Designing a minibinder against integration host factor subunit alpha

The target is integration host factor subunit alpha from Pseudomonadota.

Target sequence: MSKTVTKNDLIQVVIDNSTLTRQDAYKLVEDFFDVMTKSLEDGDEVKVSGFGNFILRDKNPRVGRNPKTKEEFPISARRVVSFHTSNLLKEQIKDYKPE

Starting binder: SSKELRRLRAFASKYAIRMARLLRKYEKEIEGMSEEEREEFRQAFMIGALYSIIQAIKEVKEEEEAEEQ

Backbone model:
């Protein structure tokens, strides 16, 4: 069962909390993801596979994880990544205005 | 309004850049994820996107209030 946040949910939040039309809200959300994608490309040209709107439709490539820096196992890594990513994003947003 | 859209874009863009940096920080972990783990990560990331938009809206309203007095 999914309580998945979708792009439409983002658009609706903008509509509900601004004076923007739906067309402008849609554009804002598209620009948000476009800025993110371009910022990823500016780094070292390595893209995070499978994350952007259209990256996520990879078939399941067999990425045999390598024991370079991983001390935790898949289950442990899965839990840690999911939890930390969400909390870090929330905290950085809440602290947007720190001096 | 066009002023409101411009302000929302400015704040949201800052957060989009922060989210991109987080994705890069976890890049190797994401490459090693199973399909199920990627889906959970995607969901967590979309929650962060939602908070980014909410925060941008909040900041625009704070800016508008400061301009009134």
């Amino acid at each position: 069962m999914s309580k998945t946040v979708t792009k439409n949910d983002l658009i609706q939040v903008v509509i509900d909390n601004s004076t923007l039309t739906r067309q402008d809200a849609y554009k804002l959300v598209e620009d948000f993801f476009d800025v993110m994608t371009k910022s990823l490309e500016d780094g070292d040209e390595v893209k995070v596979s499978g994350f952007g709107n259209f990256i996520l439709r990879d078939k399941n490539p067999r990425v045999g994880r390598n024991p370079k820096t991983k001390e935790e196992f898949p289950i442990s890594a899965r839990r840690v990544v999911s939890f930390h990513t969400s909390n870090l994003l929330k905290e950085q947003i809440k602290d947007y205005k720190p001096e | 309004s066009s002023k409101e859209l411009r302000r929302l874009r400015a704040f949201a863009s800052k957060y989009a850049i922060r989210m991109a940096r987080l994705l890069r920080k976890y890049e190797k972990e994401i490459e090693g994820m199973s399909e199920e783990e990627r889906e959970e990560f995607r969901q967590a990331f979309m929650i962060g996107a939602l908070y980014s938009i909410i925060q941008a809206i909040k900041e625009v309203k704070e800016e508008e209030e400061a301009e009134e007095q």

All structures and binding effects here are computed estimates that would need confirming by experiment.

Does E4R+F11L+L23V+E29D weaken the interaction between the starting binder and the target?

Result: Yes, the predicted interaction is far weaker, and no reliable pose emerges. In the starting design, the binder's Glu4 hydrogen-bonds to target Thr19, its Leu23 rests on target Leu40 and Phe51, and its Glu29 meets target Val81. Reversing a charge and shortening two side chains may disturb all these sites.

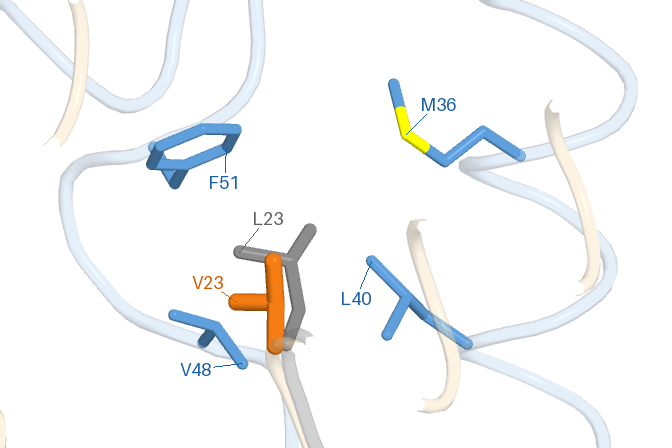
L23V laid onto the starting pose near target Met36, Leu40 and Phe51, with the old side chain gray, the new one orange and target residues blue. Dashes in these pictures mark polar contacts in a single prediction; the description keeps to bonds found in a majority of the models.

Should I expect R18E+L22Q+F45V+I57L to leave binding intact, or change it?

Result: Change it, for the better, in the prediction, and this variant becomes the incumbent. The pose shifts. Binder Arg18 only grazed target Gln92, whereas Glu18 lies against target Lys47, Val48 and Phe51 and hydrogen-bonds to the Val48 backbone. Binder Gln22 trades leucine's contact with target Leu88 for hydrogen bonds to the backbone of target Gly52 and Phe54. The binder's Val45 and Leu57 keep their predecessors' partners. The new polar contacts plausibly help, though no replacement is tested alone.

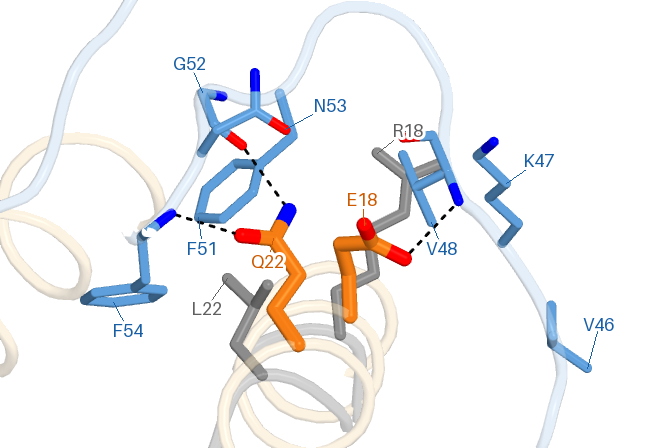
L22Q and R18E near target Lys47, Val48, Gly52 and Phe54, with the old binder laid onto the new pose.

Thinking about L8R+E18N+V45I+I54Y for the binder. Worth it?

Result: Probably not; binding is predicted to fall sharply, with no dependable pose. Arginine puts a charge where binder Leu8 sat against the target's hydrophobic Leu20 and Leu28, a likely cost. The variant also removes the acidic binder Glu18 from beside target Lys47.

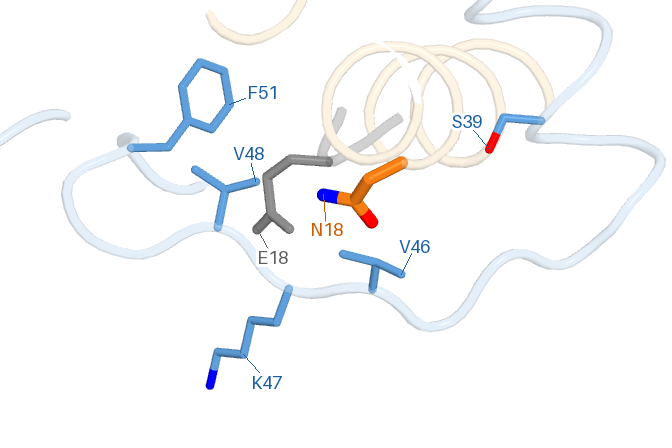
E18N laid onto the incumbent's pose near target Lys47, Val48 and Phe51.

Does Q43R+I47E hurt the binder's binding?

Result: No, predicted binding is essentially unchanged, and the incumbent stays. Binder Gln43 hydrogen-bonded to the backbone of target Val5, while Arg43 bonds to target Thr4 instead. Binder Glu47 keeps little of isoleucine's contact with target Phe83. This part of the second helix seems tolerant, unless the effects cancel.

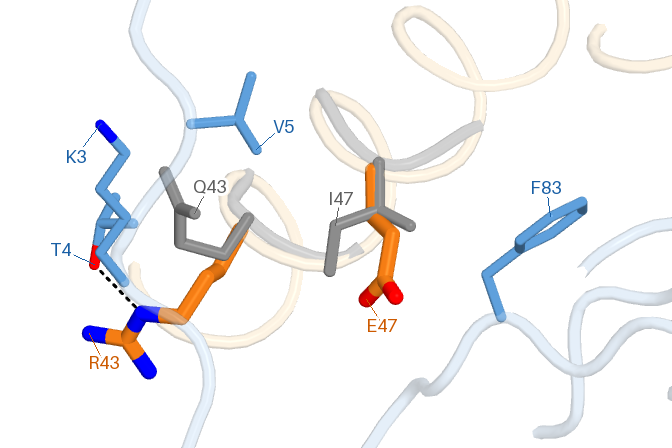
Q43R and I47E near target Thr4, Val5 and Phe83.

Is K14M+K25R+E36K+F41E a gain or a loss for binding?

Result: Seemingly a large loss, as the model finds no convincing pose. The binder's Lys14 touched target Val48, and its Lys25 and Glu36 made only marginal contacts. One suspect is F41E, which puts a carboxylate where an aromatic ring covered target Val81.

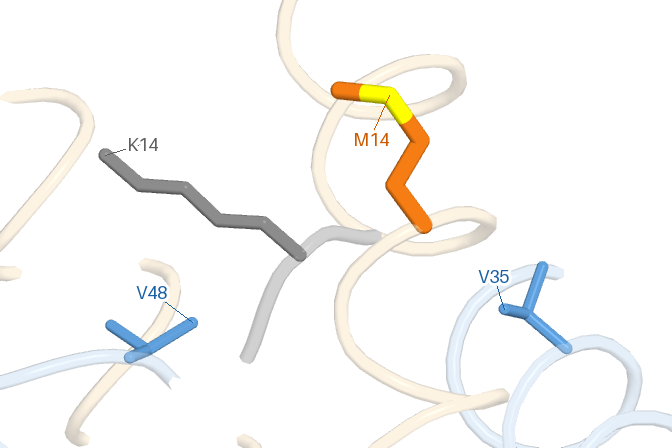
K14M laid onto the incumbent's pose near target Val35 and Val48.

Does R24Y+M46A weaken the interaction?

Result: Yes, the computed interaction is much weaker. Binder Arg24 hydrogen-bonded to the backbone of target Ser39 and Asp44, but tyrosine merely leans on target Gly43. Binder Met46 reached across target Val5, Thr6, Lys7, Leu10 and Phe33, while alanine reaches only Val5. Either loss could explain the drop.

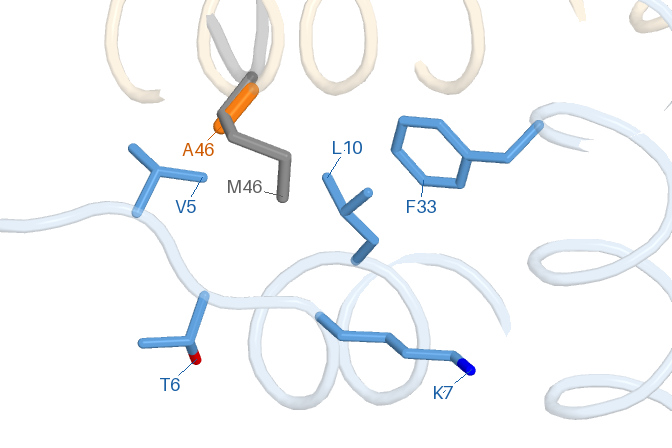
M46A near target Val5, Thr6, Lys7, Leu10 and Phe33.

Should I expect Y26L+S52A to leave binding intact, or change it?

Result: Change it, for the better, by the model's estimate, making this the incumbent. Binder Tyr26 hydrogen-bonded to the backbone of target Phe54 and Leu56, which leucine only brushes, so lost contacts there do not explain the gain. Binder Ala52 keeps serine's contact with target Phe32 and adds target Phe51. A methyl group may suit these aromatic neighbours better than a hydroxyl does.

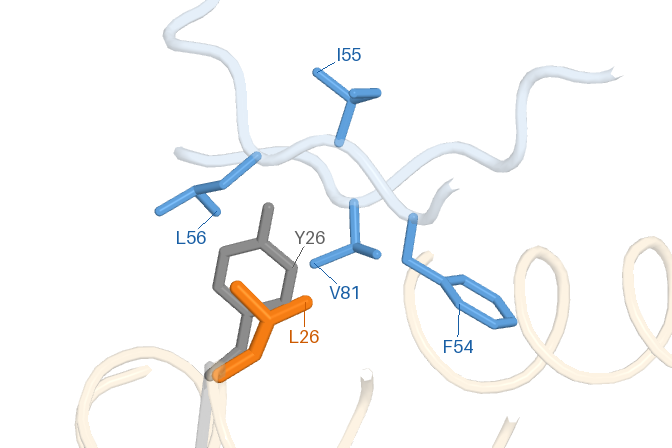
Y26L near target Phe54, Ile55, Leu56 and Val81.

What about Q22E+L57I? Worth it?

Result: Probably not; weaker binding is predicted. Binder Glu22 still touches target Phe54 but loses glutamine's hydrogen bonds to the backbone of target Gly52 and Phe54. An amide can donate hydrogen bonds and a carboxylate cannot, which may be the difference. Binder Ile57 meets target Val13 and Asn17 just as leucine did.

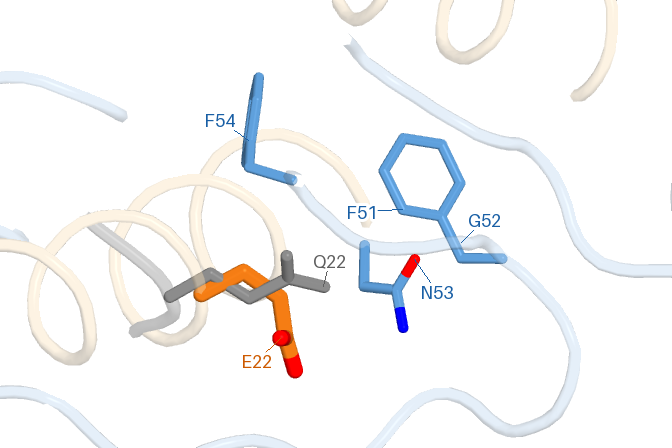
Q22E near target Gly52, Asn53 and Phe54.

Does E4Y+R21L+G32W+E40Y hurt binding?

Result: Yes, it hurts predicted binding badly. Binder Tyr4 loses glutamate's hydrogen bonds to target Thr19. The binder's Trp32 gives up glycine's backbone hydrogen bond to target Arg79, and its Tyr40 forfeits a salt bridge with target Arg78. Binder Leu21 avoids arginine's like-charge approach to target Lys47, but any relief appears outweighed.

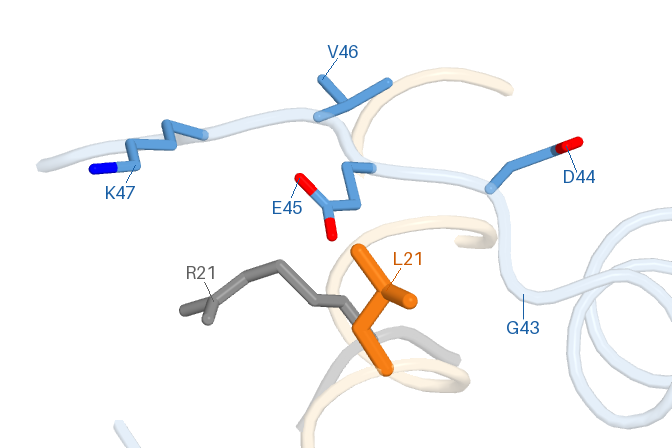
R21L near target Glu45 and Lys47.

Would you call R24L+A49W a gain or a loss?

Result: Seemingly a heavy loss, with no trustworthy pose computed. Leucine cannot reproduce binder Arg24's salt bridge with target Glu45 or its hydrogen bonds to the backbone of target Ser39, Gly43 and Asp44. Binder Ala49 sits against target Phe32 and Phe33, where tryptophan may be too bulky.

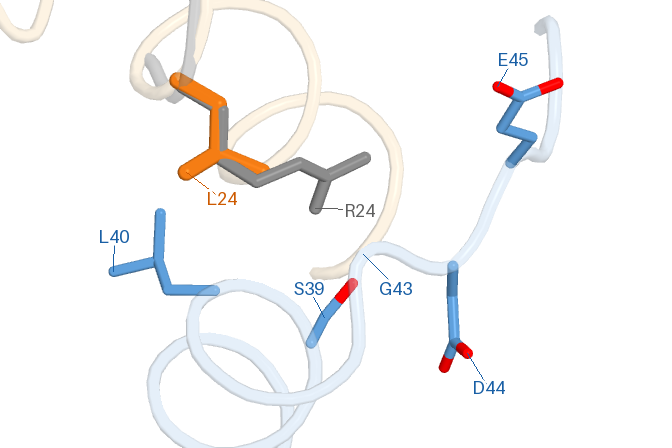
R24L near target Ser39, Gly43, Asp44 and Glu45.

Does K14T+E18R weaken the interaction?

Result: Yes, the modelled interaction weakens greatly. Binder Thr14, like the lysine before it, hardly meets the target. Binder Arg18 keeps the hydrogen bond to the backbone of target Val48 but loses glutamate's contact with target Lys47. That suggests charge matters here, beyond the hydrogen bond, although K14T could contribute.

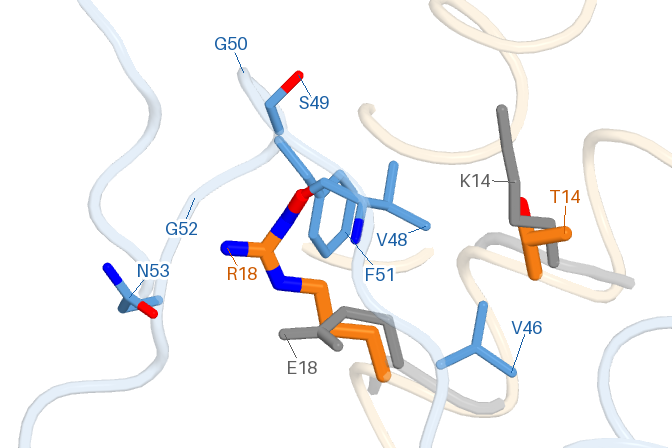
E18R and K14T near target Val46, Val48 and Phe51.

Should I expect E36Q+A49F+A52W+Q55Y to leave binding intact, or change it?

Result: Change it, much for the worse, in the prediction. Binder Phe49 adds target Leu10 to alanine's partners, binder Trp52 still meets target Phe32 and Phe51, and binder Tyr55 gains target Leu89 and Gln92. Binder Gln36 loses only a faint contact. Elsewhere, the binder's Leu5 and Ile47 come away from target Leu28 and Phe83, so the large rings may be wedging the surfaces apart.

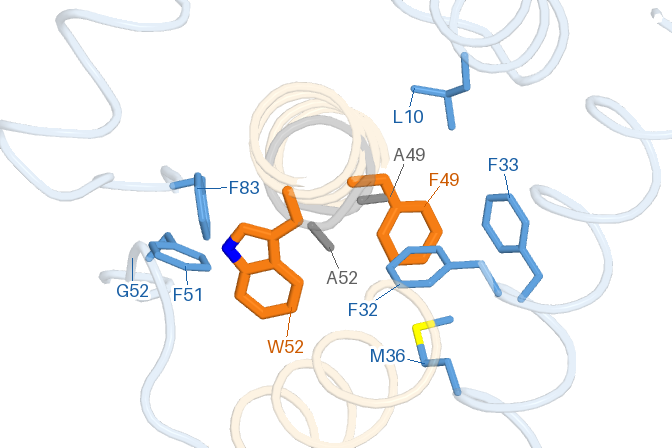
A49F and A52W near target Leu10, Phe32, Phe33 and Phe51.

Thinking about R24H+Y51L. Worth it?

Result: Probably not; binding is expected to fall. Binder His24 just skims target Leu40, with none of arginine's hydrogen bonds or its salt bridge. Binder Leu51 keeps tyrosine's contacts with target Phe83 and Thr85 but misses target Ile93. Both side chains may simply be too short.

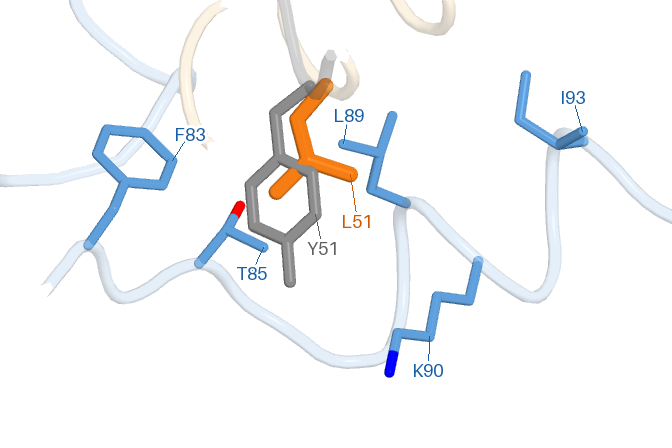
Y51L near target Phe83, Thr85 and Ile93.

Does E4D+L8F+I17W+A44I hurt binding?

Result: Yes, predicted binding suffers severely, and the pose is unresolved. The binder's Leu8, Ile17 and Ala44 all grow where they already touch the target, with Ala44 tucked against target Phe54, Val81 and Ser82. Crowding is plausible, and the shorter binder Asp4 might also miss target Thr19.

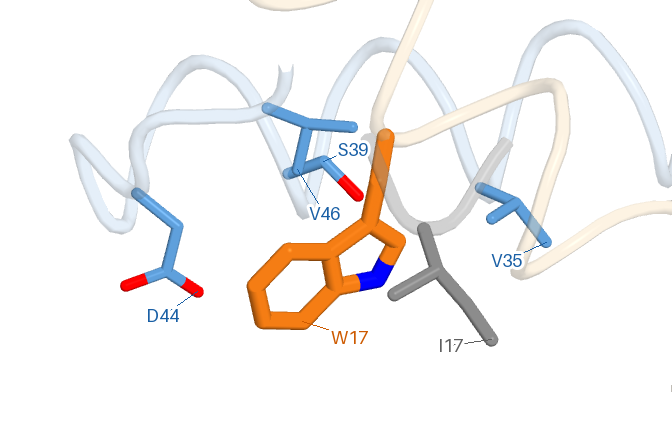
I17W laid onto the incumbent's pose near target Val35 and Asp44.

Is Q22N+E36Q+E40D+I47L a gain or a loss, in your view?

Result: Seemingly a loss in predicted binding. Binder Asn22 retains an amide, yet loses the hydrogen bonds to target Gly52 and Phe54, perhaps for lack of reach. Binder Glu18 also lets go of target Lys47 and the Val48 backbone. The binder's Asp40 preserves the salt bridge to target Arg78, its Gln36 touches that arginine, and its Leu47 loosens from target Phe83.

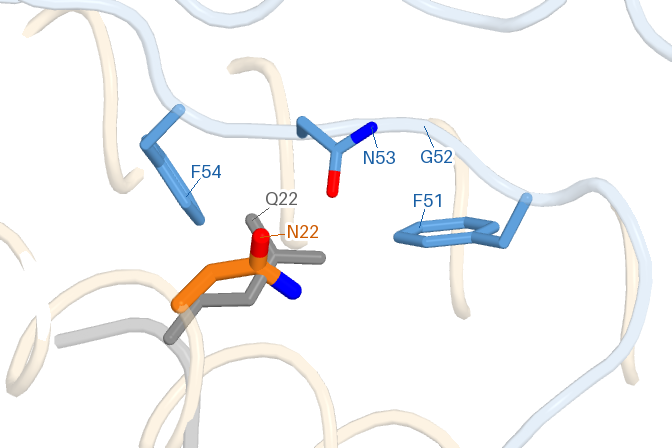
Q22N near target Gly52, Asn53 and Phe54.

Does E18R+I47Q+G48A+I54L weaken the interaction?

Result: Yes, the predicted interaction weakens. Binder Arg18 again loses target Lys47, and this time the hydrogen bond to target Val48 as well. Binder Gln47 leaves target Met1 and Phe83. The binder's Ala48 settles against target Phe54 and Phe83, and its Leu54 adds target Val13 and Tyr96, apparently without compensating.

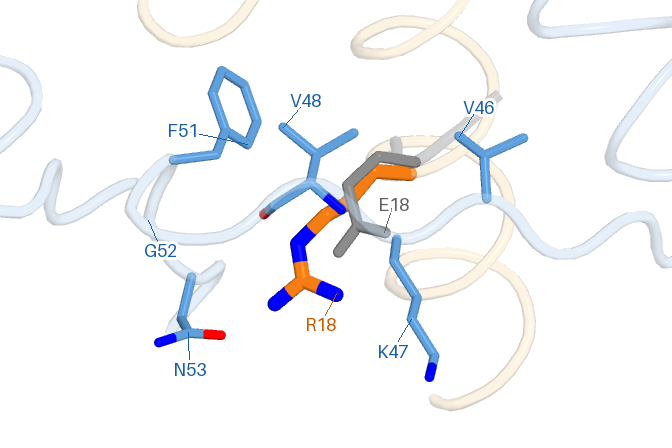
E18R near target Lys47, Val48 and Phe51.

Should I expect E40R+A49P to leave binding intact, or change it?

Result: Change it, sharply for the worse, according to the model. Binder Arg40 turns a salt bridge with target Arg78 into a meeting of like charges. Binder Pro49 still touches target Phe32 and Phe33, but proline cannot donate a backbone hydrogen bond and may distort the second helix.

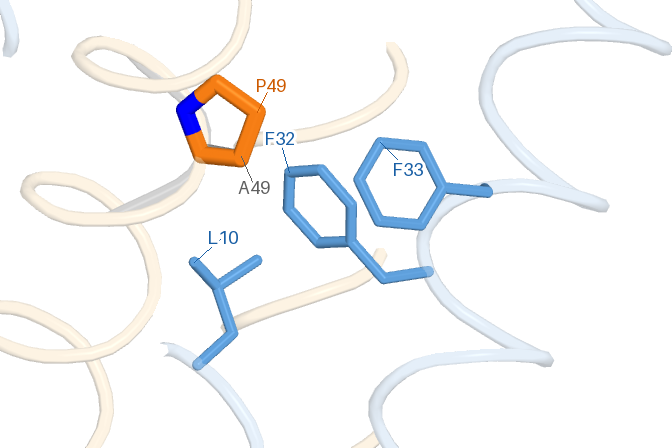
A49P near target Leu10, Phe32 and Phe33.

How about S13N+M19Y+M33D+A49W? Worth it?

Result: Probably not; a steep fall is predicted, without a credible pose. The flexible binder Met19 fits among target Phe32, Met36, Phe51 and Phe54, where a rigid tyrosine may not. Tryptophan at binder position 49 could crowd the same patch. The variant also replaces binder Met33, which rested on target Arg79.

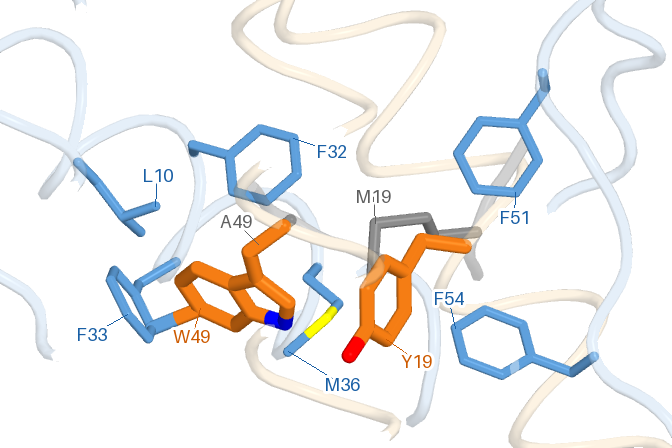
M19Y and A49W near target Phe32, Phe33, Met36, Phe51 and Phe54.

Does L23F+E29R+E37F+Y51F hurt binding?

Result: Yes, it hurts predicted binding. Binder Phe37 loses glutamate's salt bridge and hydrogen bond with target Arg79. Binder Arg29 gains a salt bridge to target Asp58 but brings positive charge near that same Arg79. The binder's Phe23 and Phe51 add contacts with target Met36 and Leu89, respectively, so the charge changes seem the likelier cause.

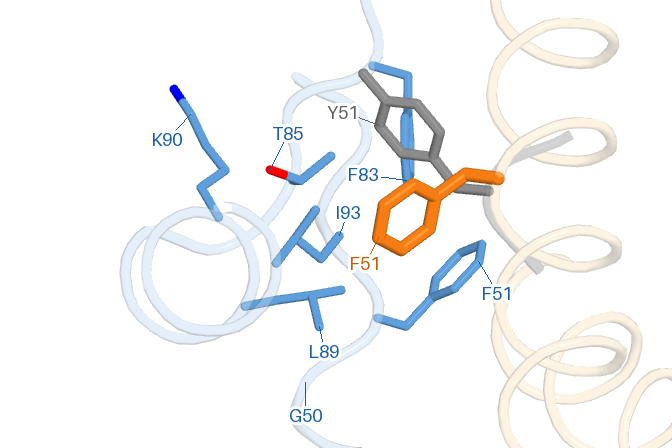
Y51F near target Phe83, Thr85, Leu89 and Ile93.

The best design overall carries R18E+L22Q+F45V+I57L from the second step and Y26L+S52A from the seventh. It is predicted to bind far better than the start, with a confidently modelled interface.

Final binder: SSKELRRLRAFASKYAIEMARQLRKLEKEIEGMSEEEREEFRQAVMIGALYAIIQALKEVKEEEEAEEQ

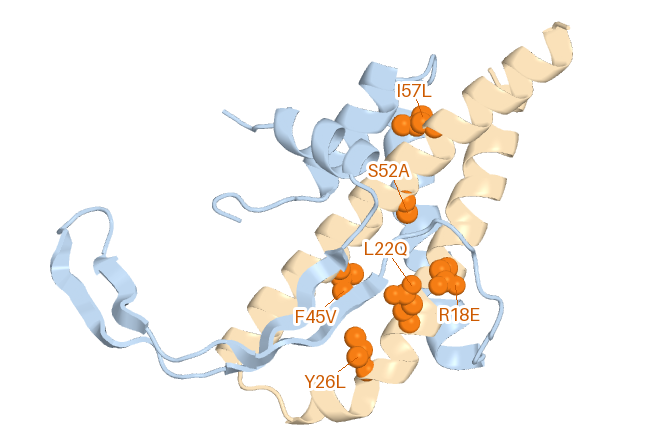
The final complex, with the target pale blue, the binder pale orange and side chains that differ from the start as orange spheres.

Since replacements always come in groups, the preferences at single positions are inferences. The predictions favor a close hydrophobic fit around the target's Phe32, Phe33, Met36, Phe51 and Phe54, supplied by the binder's flexible Met19 and Met46 and its small Ala49 and Ala52. Binder Leu8 covers target Leu20 and Leu28, binder Phe41 covers target Val81, and an aromatic ring at binder position 51 reaches target Ile93.

Around this core, they favor polar side chains of the right length and charge: binder Glu4 at target Thr19, Glu18 beside target Lys47, Gln22 at the backbone of target Gly52 and Phe54, and Arg24 at target Glu45 and the nearby backbone. Acidic residues at binder positions 37 and 40 complement target Arg79 and Arg78, while binder positions 43 and 47 look more forgiving.

The changes to avoid, on these predictions, are bulky rings at the binder's alanine sites, proline in the second helix, charges against hydrophobic patches, positive charge beside the target's basic residues, and replacements that give up hydrogen bonds made by binder Gln22 or Arg24.